User: My target is the cold shock-like protein CspA from Anaplasmataceae: MSQLVDGKAFYTGHVKWFSVEKGYGFICKDSSEGSKGSAMGHGEKDVFVHITSLQRSRIDNLREGQKVRYQLDENNGKVSAVNLEVLSE

The starting design is a 65-residue minibinder: SMSARERAGWASIADNIRDRLAGKRRVLSRAELRRLARRNLANYAKDKPGLTRGDFEAFVERIVQ

This is the structural model for those sequences.
Amino acid sequence: MSQLVDGKAFYTGHVKWFSVEKGYGFICKDSSEGSKGSAMGHGEKDVFVHITSLQRSRIDNLREGQKVRYQLDENNGKVSAVNLEVLSE
Amino acid sequence: SMSARERAGWASIADNIRDRLAGKRRVLSRAELRRLARRNLANYAKDKPGLTRGDFEAFVERIVQ
Repeated sequence: MSQLVDGKAFYTGHVKWFSVEKGYGFICKDSSEGSKGSAMGHGEKDVFVHITSLQRSRIDNLREGQKVRYQLDENNGKVSAVNLEVLSE
Repeated sequence: SMSARERAGWASIADNIRDRLAGKRRVLSRAELRRLARRNLANYAKDKPGLTRGDFEAFVERIVQ
């Protein structure tokens, strides 16, 4: 299902938008599970991504609609996407 | 001004912070919770074209409510 790197699961999602000028953007997280039955009252929340995560992943930009794989990092009360990989354009 | 798409993203950030502070919400005063909410939200906004002061405080209140 998911691969673990540094003890963290990988997630997939689609780039909602990203701005190099603003230095951040958001990924629309894919459902973590294939059944709709577990989603009662469930809301999808966007995942924050900062330009430094792109730079560390050697990605110049993210474009709306790109499918990405990423991990979640939690640091100083901030949750963001890291270890990014573009899976399709 | 902030687009609706950008605003929705920041609202998601606020909701995530609110969820993560749920335990502290029950033991902190409102003022303490607001201070913590500001700190957490500022970590996202740091070093970026920021929210307006009004938008920032509105998202802080969203976290605290």

What site does it cover?

Reply: A face of strands and loops, where the target's aromatic Trp17, Tyr24, Phe26 and Phe48 lie alongside charged Lys22, Lys45, Asp46, Glu74 and Lys78. All structures and binding effects here are computed, not measured.

User: Each round mutates the incumbent, the best binder so far. Is the Asn40Arg + Lys48Phe + Pro49Glu variant a weaker or stronger partner?

Reply: Stronger, the prediction says, and it becomes the incumbent. In the binder's loop, Phe48 keeps lysine's contacts with target Tyr24, Phe48 and His50 while removing a positive charge near target Lys78, plausibly easing repulsion. Binder Arg40 rests against target Gly77, and Glu49 gives up proline's contact with target Lys22.

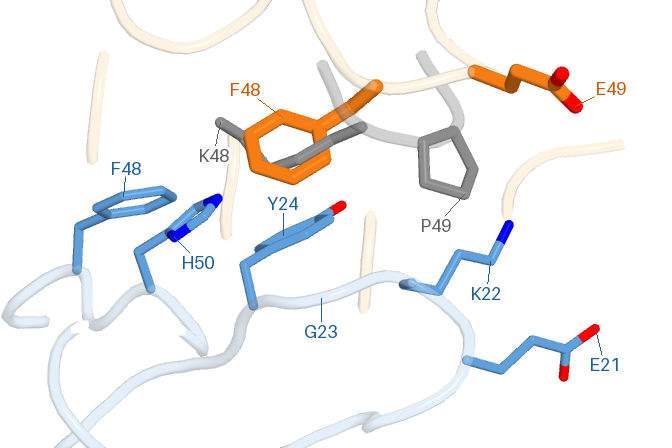
Lys48Phe and Pro49Glu, with old side chains gray, new ones orange, and target residues including Lys22, Tyr24, Phe48 and His50 blue. Dashes in these pictures mark polar contacts in a single prediction; the discussion ignores those that don't recur across predictions.

User: True or false: Glu6Trp + Tyr44Trp + Phe48Leu changes binding very little.

Reply: False; predicted binding deteriorates. Binder position 6 loses its salt bridge to target Lys22, though it gains a hydrogen bond to target Tyr24. Binder Trp44 drops the hydrogen bond to target Val79's backbone, and the smaller Leu48 no longer reaches target His50.

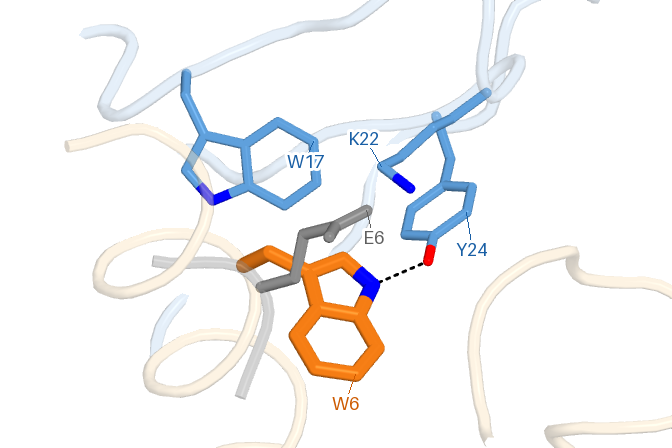
Glu6Trp beside target Trp17, Lys22 and Tyr24.

User: Would Arg5Leu + Asp15Ala + Arg40Asp strengthen the binder's grip?

Reply: No, modelled binding stays roughly level, so the incumbent stays. Binder Leu5 still touches target Trp17, trading a salt bridge with target Glu64 for contact with Lys16. Binder Ala15 meets target Lys45, while Asp40 leaves target Gly77. The gains and losses may cancel.

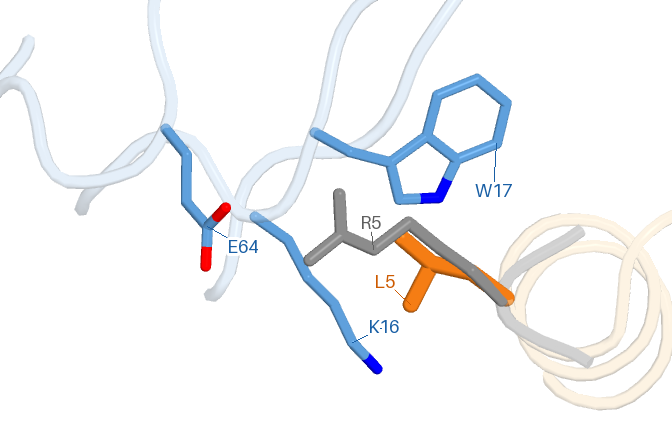
Arg5Leu beside target Lys16, Trp17 and Glu64.

User: What verdict would you give Tyr44Trp + Gly54Ala + Phe59Asn?

Reply: Favourable; predicted binding goes up, and all three carry forward. In binder helix 2, Trp44 lies against target Phe48, Lys78 and Val79, its broader ring perhaps repaying the lost hydrogen bond. Binder positions 54 and 59 make no lasting target contact, but Trp44 also appeared in a losing variant, so it cannot take sole credit.

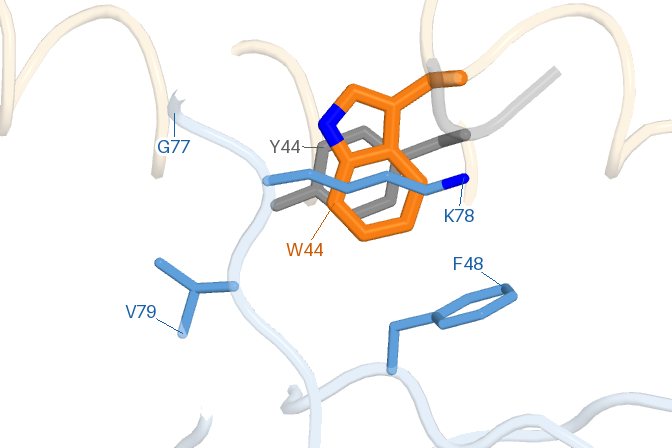
Tyr44Trp beside target Phe48, Lys78 and Val79.

User: Evaluate Trp44Tyr + Asp47Glu + Phe48Met against the incumbent.

Reply: It is expected to underperform. Binder Tyr44 regains its hydrogen bond, but Met48 touches only target Tyr24, where phenylalanine also reached target Phe26 and Phe48. Binder Glu47 keeps the salt bridge to target Lys78 while moving from target Phe48 to His50. Thinner coverage of the aromatic patch is a likely cost.

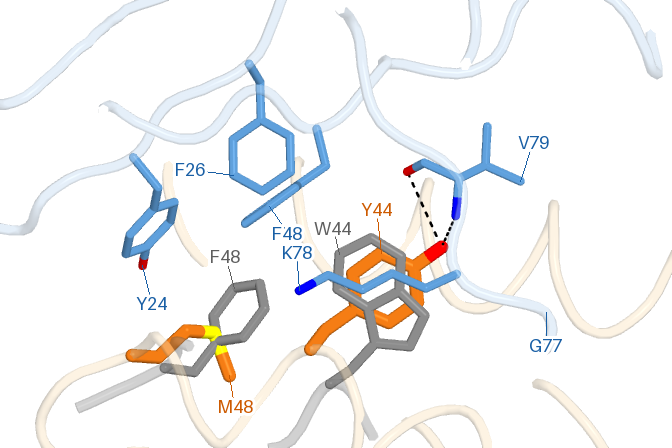
Trp44Tyr and Phe48Met beside target Tyr24, Phe26, Phe48 and Val79.

User: Is the Trp10Phe + Ile13Leu + Leu21Ile variant a weaker or stronger partner?

Reply: Stronger, by prediction, making it the new incumbent. In binder helix 1, Leu13 reaches target Phe26 and Phe48, where the incumbent's isoleucine met only Phe26. Leucine's different branching may fit these rings better. Binder positions 10 and 21 lack stable target contacts before and after, though indirect effects are possible.

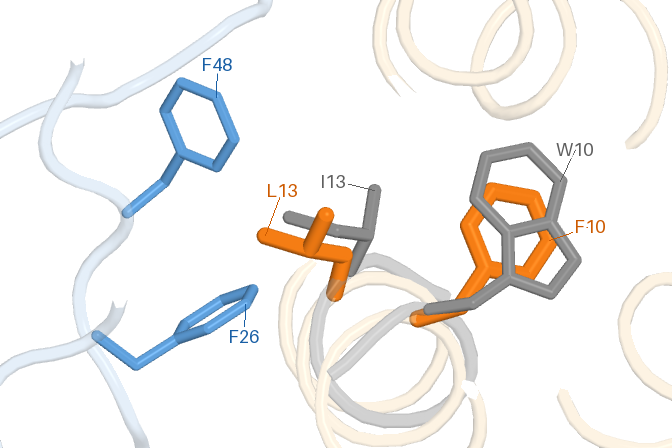
Ile13Leu and Trp10Phe with target Phe26 and Phe48.

User: True or false: Glu6Asp + Asn16Asp + Phe48Tyr changes binding very little.

Reply: False; computed binding deteriorates sharply, and no reliable pose emerges, so only the old contacts offer clues. The binder's shorter Asp6 may miss target Lys22, Asp16 cannot donate asparagine's hydrogen bond to target Asp46's backbone, and Tyr48 brings a hydroxyl to a largely nonpolar patch.

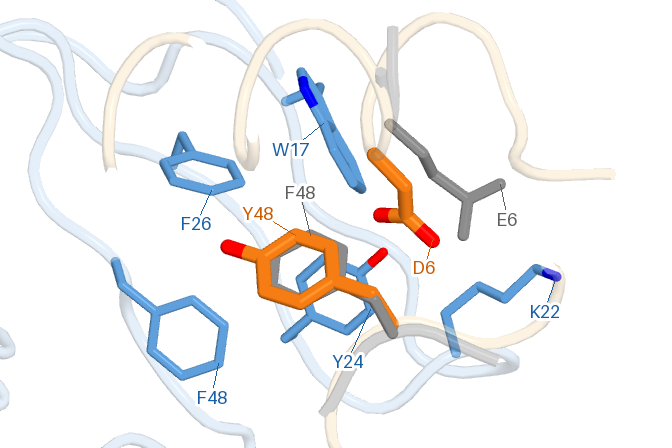
Glu6Asp and Phe48Tyr laid onto the incumbent's pose, with target Trp17, Lys22, Tyr24, Phe26 and Phe48.

User: Would Asp19Gln + Arg20Thr + Phe48Tyr strengthen the grip?

Reply: No, it greatly weakens the predicted grip, leaving the binder's placement uncertain. Binder Asp19 and Arg20 pair with target Lys45 and Glu74 respectively, and neutral replacements cannot form those salt bridges. The tyrosine may contribute too.

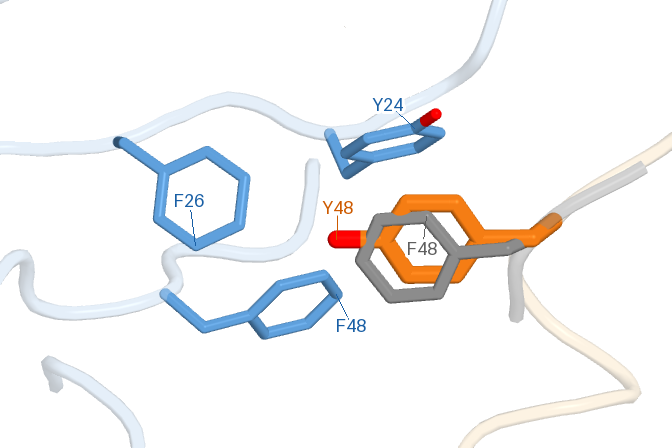
Phe48Tyr with target Tyr24, Phe26 and Phe48.

User: What is your verdict on Gly9Trp + Asn43Asp + Phe48Val?

Reply: Very unfavourable; predicted binding falls steeply, without a trustworthy pose. Binder Gly9 just grazes target Phe26, so tryptophan may not fit. Binder Asn43 hydrogen-bonds to target Asn76's backbone, which aspartate may fail to do, and valine offers the target's rings less surface than phenylalanine.

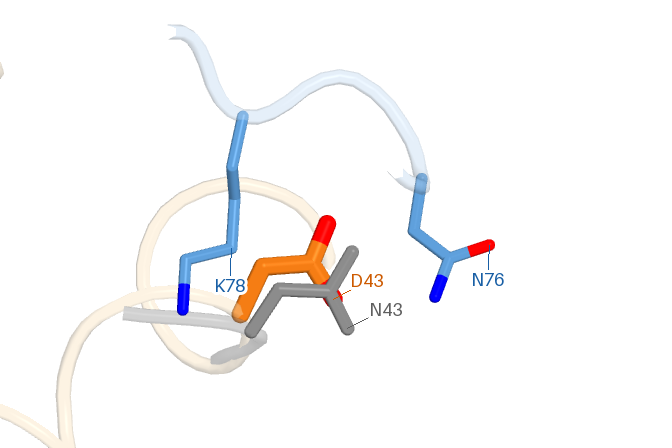
Asn43Asp with target Asn76 and Lys78.

User: Evaluate Ser12His + Asn43Thr + Phe48Tyr.

Reply: It is predicted to underperform badly, and it docks differently. Binder position 12 abandons its hydrogen bond with target Asp46 to sit against Trp17 and Lys22. Binder Thr43 loses hold of target Asn76 and Lys78, while Tyr48 leaves phenylalanine's aromatic partners and merely brushes target Lys16 and Trp17.

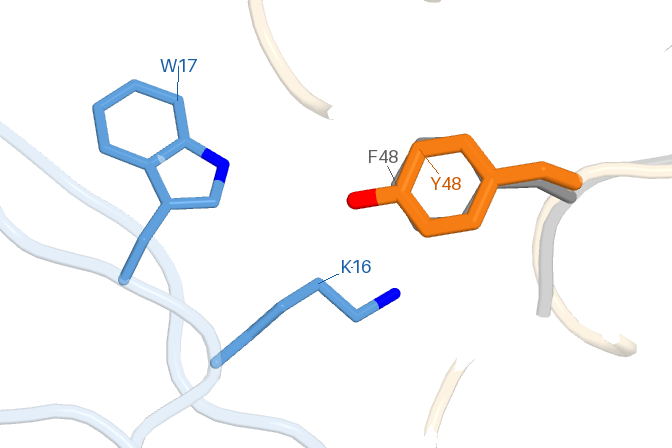
Phe48Tyr with target Lys16 and Trp17, the old binder laid onto the new pose.

User: Is the Arg20Leu + Leu33Phe + Trp44Tyr variant weaker or stronger?

Reply: Far weaker, by prediction, with no dependable pose. Leucine cannot replace binder Arg20's salt bridge to target Glu74, and tyrosine shrinks the ring lying against target Val79. Binder Leu33 has no regular target contact, so its part is unclear.

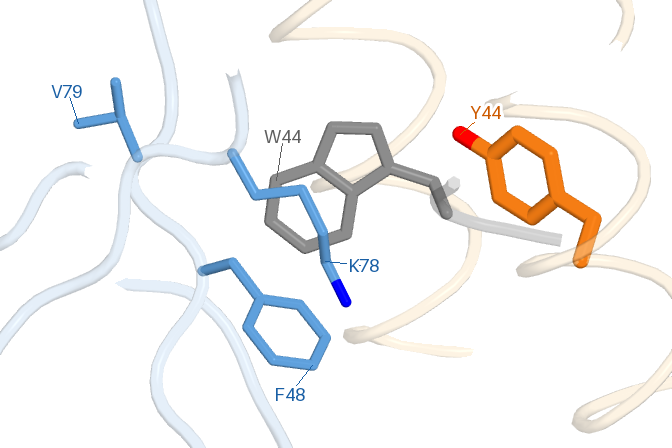
Trp44Tyr laid onto the incumbent's pose, with target Phe48, Lys78 and Val79.

User: True or false: Leu13Lys + Asp19Leu + Arg20Lys changes binding very little.

Reply: False; modelled binding deteriorates greatly, and the docking is unresolved. Binder Lys13 would press a charge against target Phe26 and Phe48, while Leu19 forfeits the salt bridge to target Lys45. Binder Lys20 stays positive but may lack arginine's reach.

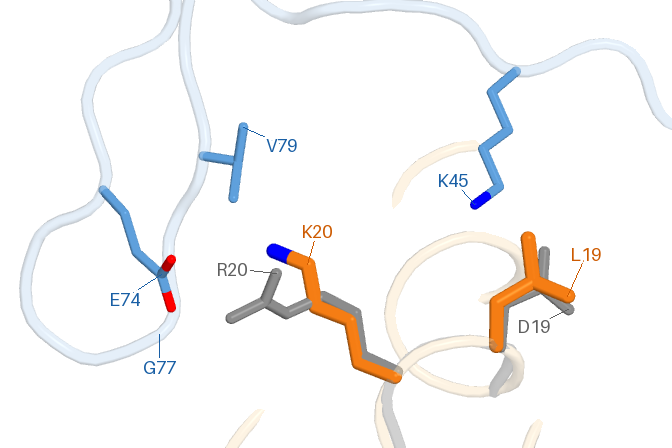
Arg20Lys and Asp19Leu laid onto the incumbent's pose, with target Lys45, Glu74 and Val79.

User: Would Gly9Met + Arg20His + Phe48Ile strengthen the grip?

Reply: No, the computed grip is much weaker, with no convincing pose. Histidine, shorter and mostly neutral, probably cannot bridge to target Glu74. Methionine may crowd target Phe26, and isoleucine takes the flat ring out of the binder's loop.

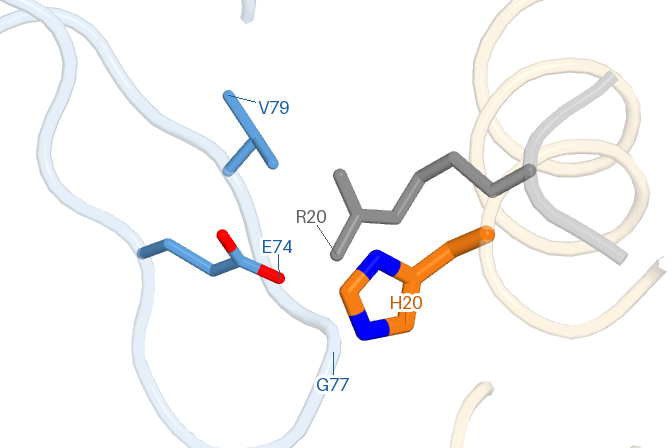
Arg20His with target Glu74, Gly77 and Val79.

User: What verdict does Phe10Leu + Asn16Leu + Arg20Pro get?

Reply: Strongly unfavourable; expected binding drops far, and placement is uncertain. The mutations remove the side chains that bond to target Asp46's backbone and to Glu74. Proline could also distort binder helix 1. Binder Phe10 has no firm target contact to lose.

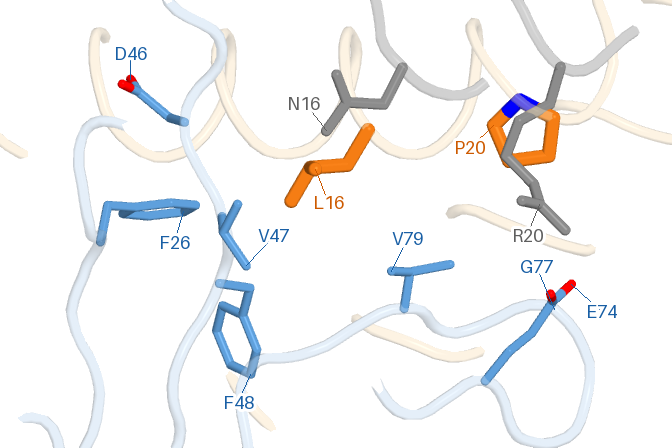
Asn16Leu and Arg20Pro with target Asp46, Glu74 and Val79.

User: Evaluate Arg5Leu + Glu6Tyr + Asn43Glu.

Reply: It falls far below the incumbent in predicted binding, without a reliable pose. Arg5Leu appeared in a neutral round, which points suspicion at the others. Binder Tyr6 cannot form the salt bridge to target Lys22, and Glu43 may disrupt the bonds to target Asn76 and Lys78.

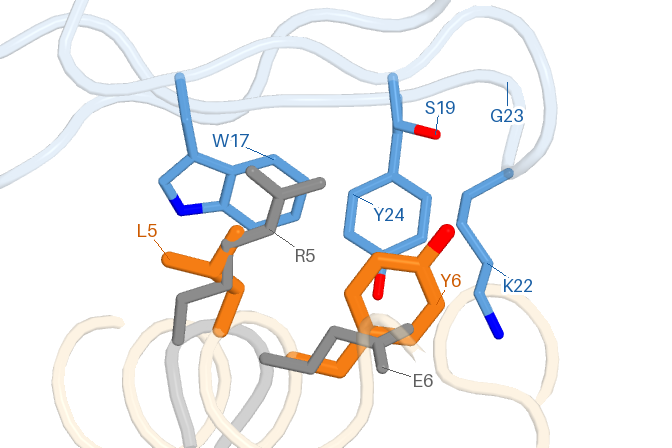
Glu6Tyr and Arg5Leu laid onto the incumbent's pose, with target Trp17, Lys22 and Tyr24.

User: Is the Leu13Ile + Arg20Lys + Trp44Asp variant weaker or stronger?

Reply: Much weaker, as modelled, and the pose shifts. Binder Ile13 still meets target Phe26 and Phe48, but Lys20 and Asp44 disengage, giving up contacts with target Glu74, Lys78 and Val79. Positive charge alone may not suffice at binder position 20, and aspartate lacks tryptophan's broad nonpolar face.

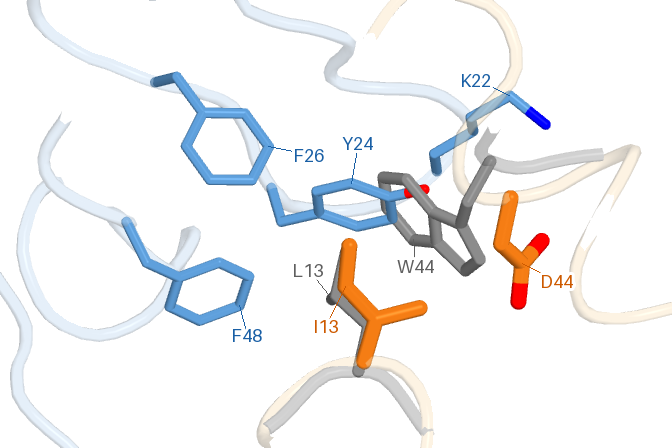
Trp44Asp and Leu13Ile with target Lys22, Tyr24, Phe26 and Phe48, the old binder laid onto the new pose.

User: True or false: Glu6Met + Asn16Tyr + Arg20Asn changes binding very little.

Reply: False; predicted binding deteriorates severely, with no settled pose. The charges pairing with target Lys22 and Glu74 both disappear, and tyrosine may be too bulky beside target Lys45 and Asp46.

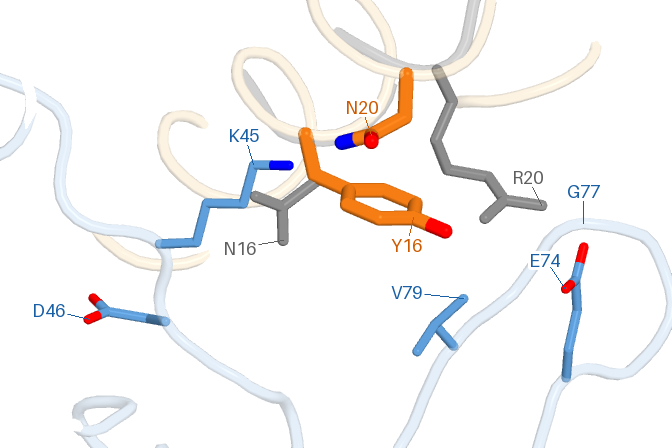
Asn16Tyr and Arg20Asn laid onto the incumbent's pose, with target Lys45, Asp46, Glu74 and Val79.

User: Would Arg5Asp + Ser12Lys + Asn16Asp strengthen the grip?

Reply: No, the expected grip weakens drastically, and the docking is unclear. Binder Asp5 probably covers target Trp17 less well than arginine, while Lys12 and Asp16 replace both compact hydrogen-bond partners of target Asp46, whose charge may also repel Asp16.

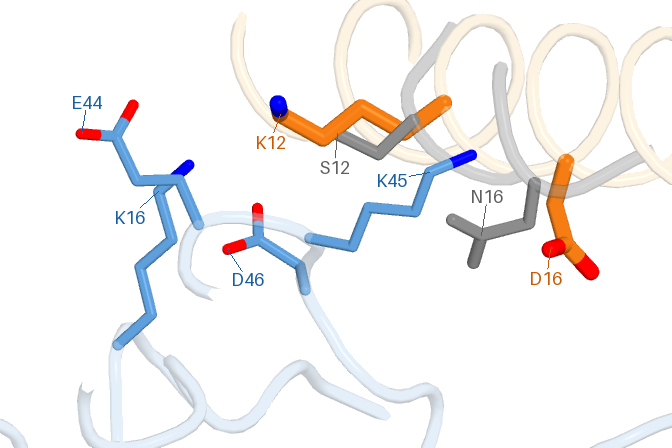
Ser12Lys and Asn16Asp with target Lys16, Glu44, Lys45 and Asp46.

User: Which design is best overall?

Reply: The incumbent from round six: SMSARERAGFASLADNIRDRIAGKRRVLSRAELRRLARRRLANWAKDFEGLTRADFEANVERIVQ

It carries Trp10Phe + Ile13Leu + Leu21Ile + Asn40Arg + Tyr44Trp + Lys48Phe + Pro49Glu + Gly54Ala + Phe59Asn. It is predicted to bind far better than the start, with a confidently modelled interface.

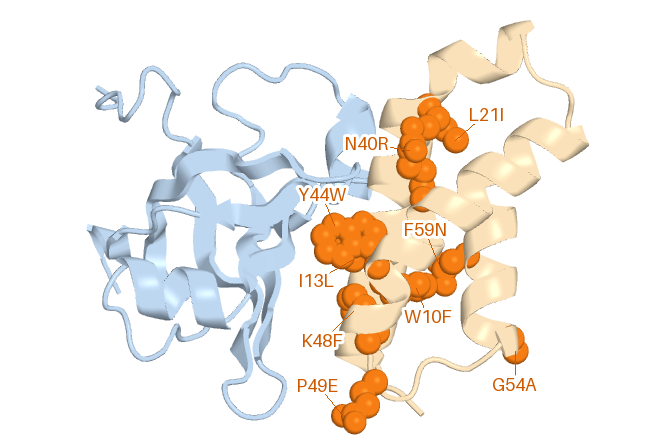
The final complex, with the target pale blue, the binder pale orange and side chains that differ from the start as orange spheres.

User: What does this target want from a binder?

Reply: The predictions favour nonpolar coverage of target Tyr24, Phe26 and Phe48, supplied by binder Leu13, Trp44 and Phe48. Around that core they favour complementary charges: binder Glu6, Asp19, Arg20 and Asp47 pair with target Lys22, Lys45, Glu74 and Lys78 respectively. Small polar side chains add hydrogen bonds, from binder Ser12 and Asn16 to target Asp46, and from binder Asn43 to target Asn76.

They disfavour variants that put charge into the binder's nonpolar trio, replace its Phe48, Glu6 or Arg20, enlarge its Gly9, or disturb those hydrogen bonds. Every round changes three residues together, so each position's preference remains an inference.